# Nanobody swaps against a Nocardioides hemerythrin-like protein

The target is a hemerythrin-like domain-containing protein from Nocardioides.

Target sequence: MERSTERDLLEELRRHRAELRESMGALEDALAAPAAADRSRWAQRVQAALSEVSGDFRAHIDITEGPRGLYGDVLRTSPRLSGAVDGLTREHALIGDQTDQLLTRLAAPDLNSDVDAVRREGTALLGRLVRHRQRGSDLVFEAYEFDIGGET

Starting nanobody, numbered sequentially along the chain: QVQLVESGGSLVQPGGSLRLSCAASGRTLSIYDVGWFRQAPGKEREFVAAISWTGSVTNYADSAKGRFTLSRDNTKNTVYLQMNSLKPDDTAVYYCAAGRNLNLLSSPDSYDYWGQGTQVTVSS

All structures and binding effects here are computed rather than measured, and they may be mistaken.

## CDR2 and CDR1

Round 1 makes two swaps in the nanobody's CDR2, W53Y and S56G, and the pair is predicted to be strongly deleterious. In the starting design, W53 lies against target R58, I61 and G96 and hydrogen-bonds to target D100, while S56 only grazes the surface. The variant cannot be placed reliably on the target. Tyrosine may cover this patch less well than tryptophan, but the effects of the two swaps cannot be separated.

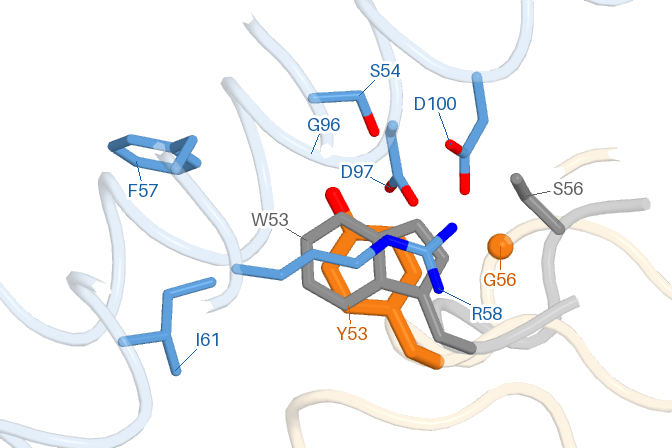
W53Y and S56G near target R58, I61, G96 and D100, with old side chains gray, new ones orange and target residues blue. Dashes in these pictures mark polar contacts in a single prediction; a bond that most other predictions lack is treated as absent in the text.

Round 2 tries I31N in CDR1 of the starting design, and the modelled interaction gets much weaker. I31 rests against target I61 and D62, with a backbone hydrogen bond to target R58. With asparagine, no dependable binding mode emerges. Either residue could offer that backbone bond, so the loss of nonpolar packing is the likelier cause.

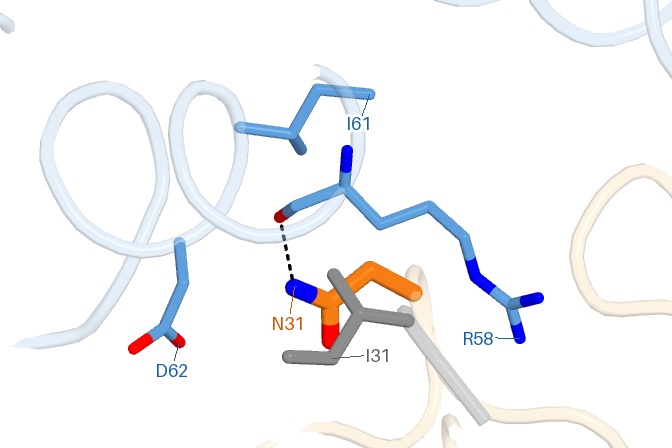
I31N beside target R58, I61 and D62.

Round 3 makes T54K in CDR2, which is predicted to be beneficial. Threonine touches target G96 and hydrogen-bonds to target D100. Lysine lies along both and also forms a salt bridge with target D97, suggesting that a long, positive side chain suits this acidic stretch of helix. Nearby, binder S56 gains hydrogen bonds to target D100 and T104, while binder W53 loses its bond to D100. K54 is carried forward.

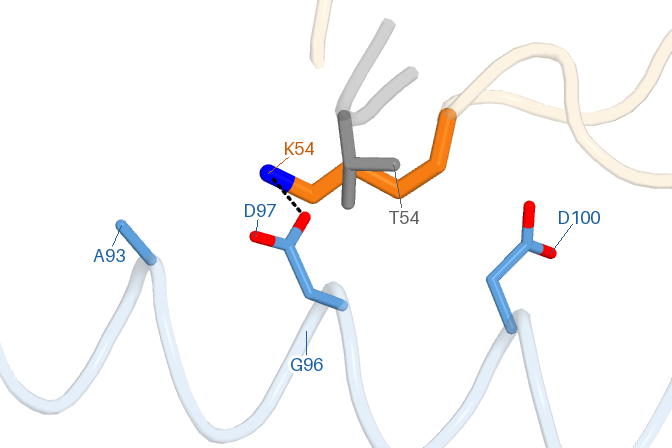
T54K beside target A93, G96, D97 and D100.

With I31L in round 4, the modelled interaction gets stronger. Leucine keeps the packing against target I61 and D62 and the backbone bond to target R58, while binder R100 loses contact with target A59. These contacts do not explain the gain, though leucine's different branching may fit more comfortably. L31 joins K54 in the best design so far.

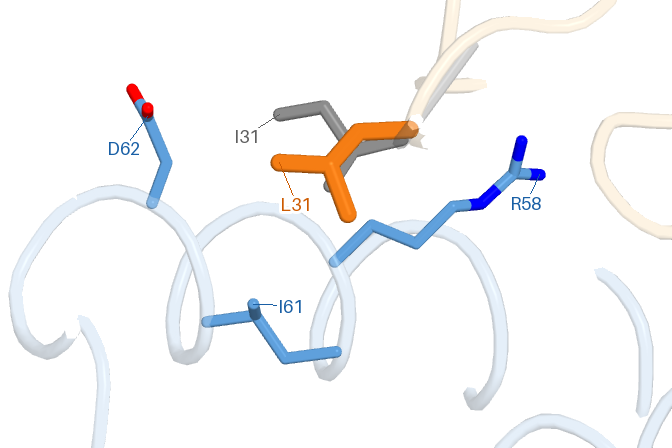
I31L beside target R58, I61 and D62.

Round 5 combines L31K with N101K in CDR3, and the prediction is strongly deleterious. Beforehand, L31 sits against target I61 and D62, and N101 only brushes target E52. Afterward, the binder has no reliable placement, despite an acidic target residue near each swapped position. Together with round 2, this suggests that position 31 needs a nonpolar side chain, although N101K may share the blame.

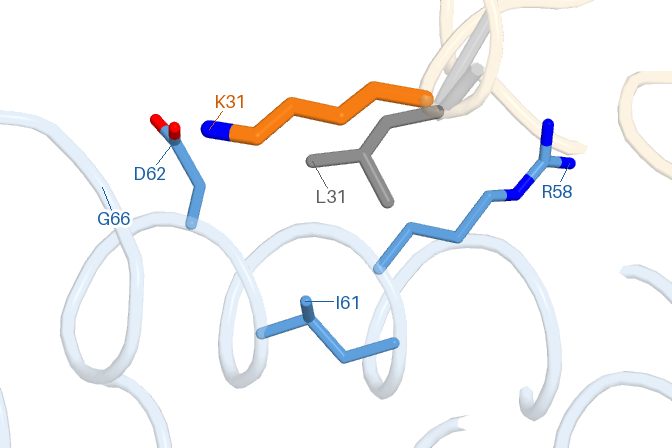
L31K near target R58, I61, D62 and G66, with the variant superimposed on the earlier design's pose.

## The CDR3 loop

Round 6 pairs L102W with N103A, and the modelled interaction gets much stronger. Binder L102, which touches target S51, S54 and R58 in the starting design, has no steady partner by this stage. The larger tryptophan reaches target L103, a good nonpolar match for its ring. At binder position 103, alanine keeps asparagine's contact with target A48 and adds a backbone hydrogen bond to target S51, perhaps because a smaller side chain lets the loop come closer. This round cannot divide the credit. Both swaps join L31 and K54 in the best design so far.

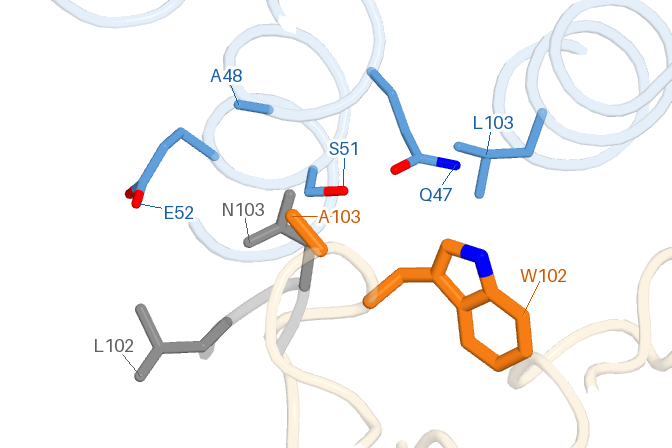
L102W and N103A near target Q47, A48, S51, E52 and L103.

G99N, in round 7, is predicted to be strongly deleterious. Both glycine and asparagine only skim target R58, and the changes appear elsewhere. Binder W102 gains contact with target Q47, but binder V57 leaves target L103. The hydrogen bonds from binder N101 to target E52 and from the binder S56 backbone to target T104 also disappear. Glycine may permit a loop shape that keeps these other residues seated.

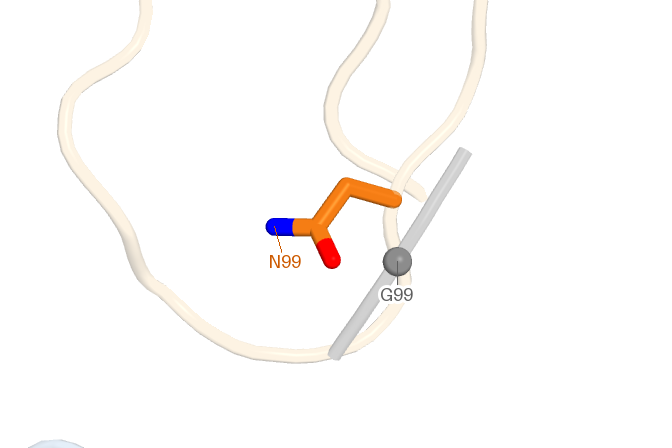
G99N, with no target residue near enough to be drawn.

## Around target D100 and R58

Round 8 tries S56D in CDR2, and the modelled interaction gets much weaker. Serine nestles against target D100 and hydrogen-bonds to it, with further backbone bonds to target D100 and T104. The aspartate variant yields no trustworthy complex. Repulsion between the new carboxylate and D100 is a plausible reason, and S56 stays.

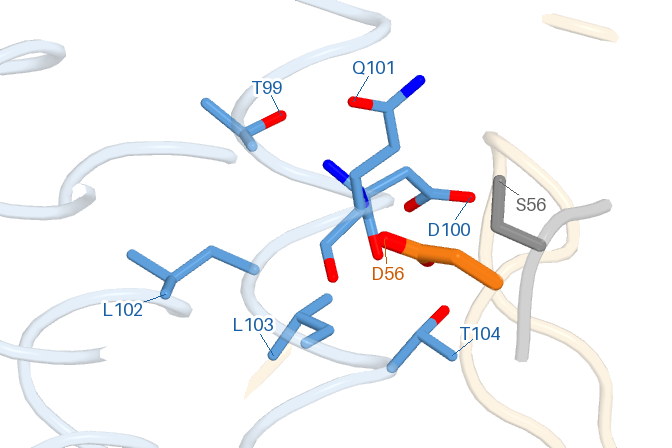
S56D near target D100 and T104, with the variant overlaid on the earlier design's pose.

Round 9 brings W53L together with N101R, a pair predicted to be strongly deleterious. In the best design so far, W53 covers target R58, I61 and G96 and again hydrogen-bonds to target D100, while N101 bonds to target E52. The variant finds no convincing position. Leucine lacks tryptophan's broad ring and its hydrogen-bond donor, and arginine may be too long to replace asparagine, so either swap could be responsible.

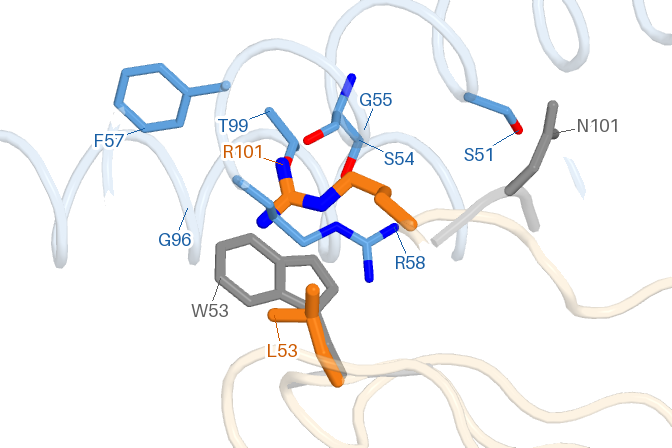
W53L and N101R near target S51, G55, R58 and G96, with the variant placed on the earlier design's pose.

In round 10, G55K makes the modelled interaction much weaker. Binder G55 forms a backbone hydrogen bond with target D100, whereas lysine holds no lasting contact. Neighboring S56 also loses its packing against D100 and its backbone bonds to target D100 and T104. The side chain that helps at position 54 thus fails one residue along, probably because this turn relies on backbone angles that glycine adopts most easily.

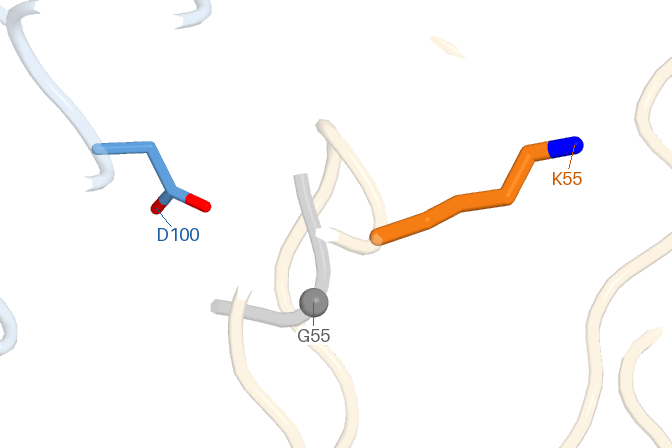
G55K beside target D100.

Round 11 tests D33F in CDR1, and it is predicted to be strongly deleterious. Aspartate forms a salt bridge with target R58, and with phenylalanine the binder's placement becomes uncertain. An aromatic ring can stack against arginine, but here it seems a poor substitute for a compact negative charge.

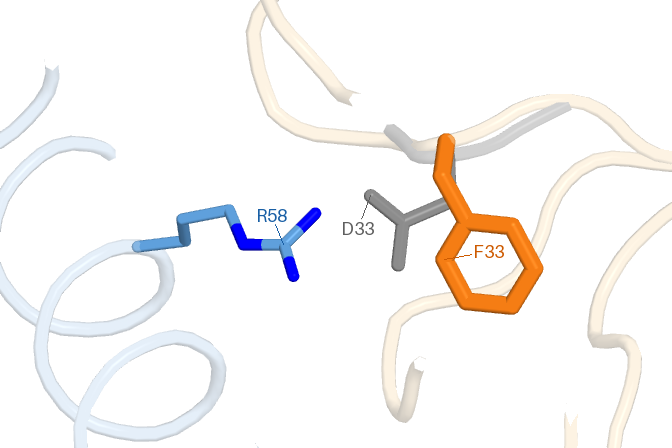
D33F beside target R58, with the variant superimposed on the earlier design's pose.

## CDR3 and the serines of CDR2

Round 12 combines W102L and A103Y, and the modelled interaction gets much weaker. Leucine gives up tryptophan's contact with target L103 and finds no stable replacement. Tyrosine still touches target A48 but lacks alanine's backbone bond to target S51, and binder N101 loses its bond to target E52. The loop appears to prefer a large residue followed by a small one, though neither swap is tested alone.

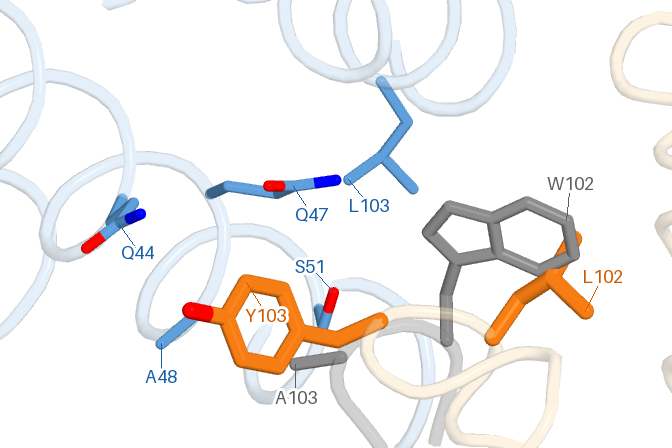
W102L and A103Y near target Q44, Q47, A48, S51 and L103.

Round 13 makes S56G by itself, with a strongly deleterious predicted effect. Serine's bonds to target D100 and T104 give way to a backbone bond with target D97, and the nanobody shifts. Binder S52 and K54 gain packing against target D100 and A93, respectively, but binder D33 ends up near the like charge of D100. Binder R27 loses its salt bridge to target D62, and binder L31 loses its hold on target R58 and I61. Serine therefore seems to help keep the whole binder in register.

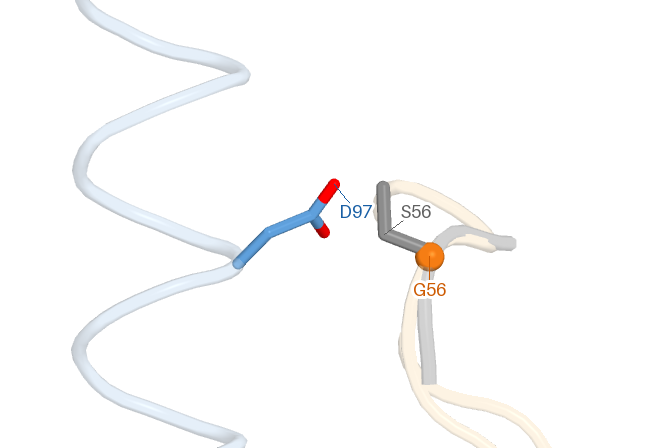
S56G beside target D97, with the old binder overlaid on the new pose.

In round 14, A103N restores the starting residue while leaving W102 in place, and the modelled interaction gets much weaker. Alanine sits against target A48 and makes a backbone bond to target S51, whereas asparagine now only grazes them. The bond from binder N101 to target E52 is also lost. This isolates one swap from round 6: alanine matters in its own right, at least alongside W102, probably because its small size lets the loop settle against the helix.

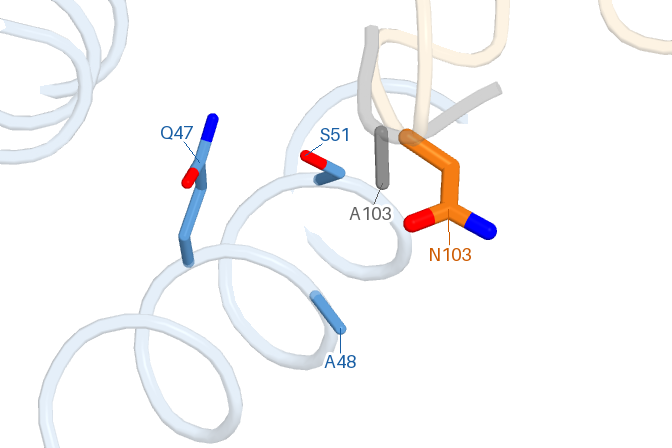
A103N near target Q47, A48 and S51.

S52T, in round 15, is predicted to be strongly deleterious. Binder S52 hydrogen-bonds to target D100, but threonine hardly reaches it. Binder S56 loses its packing against D100 and exchanges its backbone bond to target T104 for a side-chain one, while binder N101 loses its bond to target E52. Although threonine keeps the hydroxyl, its extra methyl may crowd this tight turn.

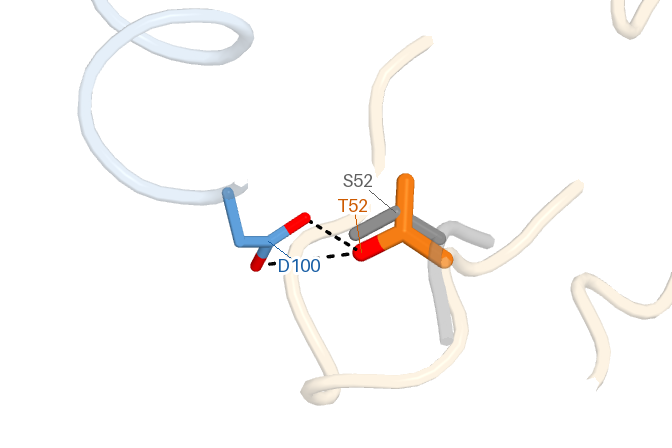
S52T beside target D100.

Round 16 tries R100K in CDR3, which is predicted to be neutral. Both residues lie against target R58 and form a backbone hydrogen bond with it, so arginine's particular head group seems unnecessary. With no clear gain, R100 stays.

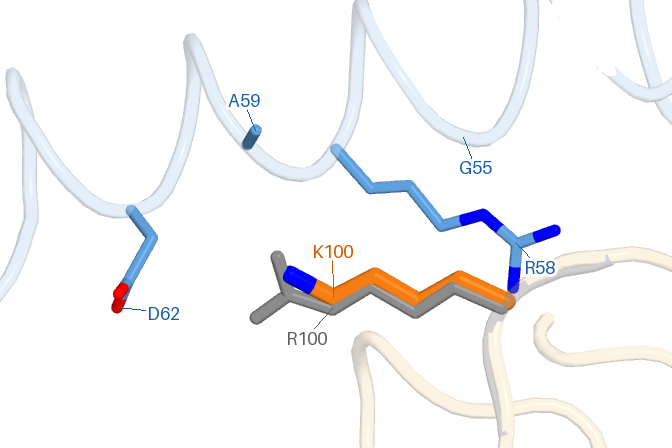
R100K near target G55, R58, A59 and D62.

## The whole interface

The best design overall carries I31L, T54K, L102W and N103A. Its modelled interaction is much stronger than that of the starting nanobody, and its interface is predicted with confidence.

Final sequence: QVQLVESGGSLVQPGGSLRLSCAASGRTLSLYDVGWFRQAPGKEREFVAAISWKGSVTNYADSAKGRFTLSRDNTKNTVYLQMNSLKPDDTAVYYCAAGRNWALLSSPDSYDYWGQGTQVTVSS

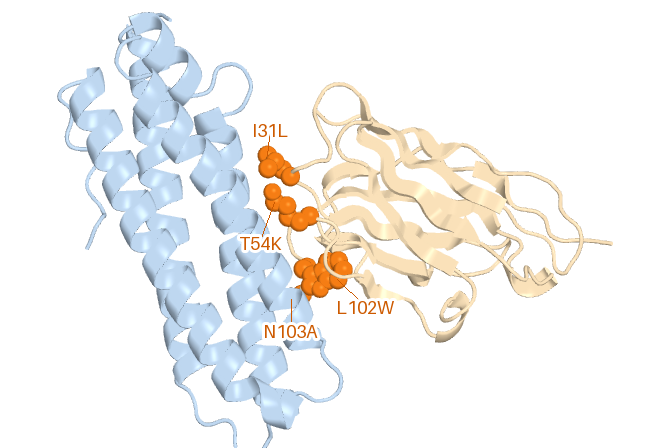
The final complex, with the target pale blue, the binder pale orange and side chains that differ from the start shown as orange spheres.

The predictions favor a binder that engages neighboring patches on the target's helices with all three loops. Around target R58, I61 and D62, they favor complementary charges at binder R27 and D33 and a nonpolar residue at 31, with leucine the best of those tried. The broad ring of binder W53 links this patch to target G96 and D100, though its replacements come only in paired swaps. Arginine and lysine serve about equally at binder position 100.

Along target D97, D100 and T104, the predictions favor a long, positive side chain at binder position 54, surrounded by the small residues S52, G55 and S56, which supply side-chain and backbone hydrogen bonds. In CDR3, they favor tryptophan at 102 against target L103 together with alanine at 103 against target A48 and S51, while N101 reaches target E52.

The models argue against polar or charged residues at binder position 31, trading the charge at 33 for a ring, enlarging the glycines at 55 and 99, and adding bulk at 52 or 103. At 56, they disfavor both an acid and the loss of the side chain. A nearby acidic target residue is not reason enough to add positive charge: among these swaps, it brings a predicted benefit only at 54, where lysine reaches target D97 and the loop stays seated.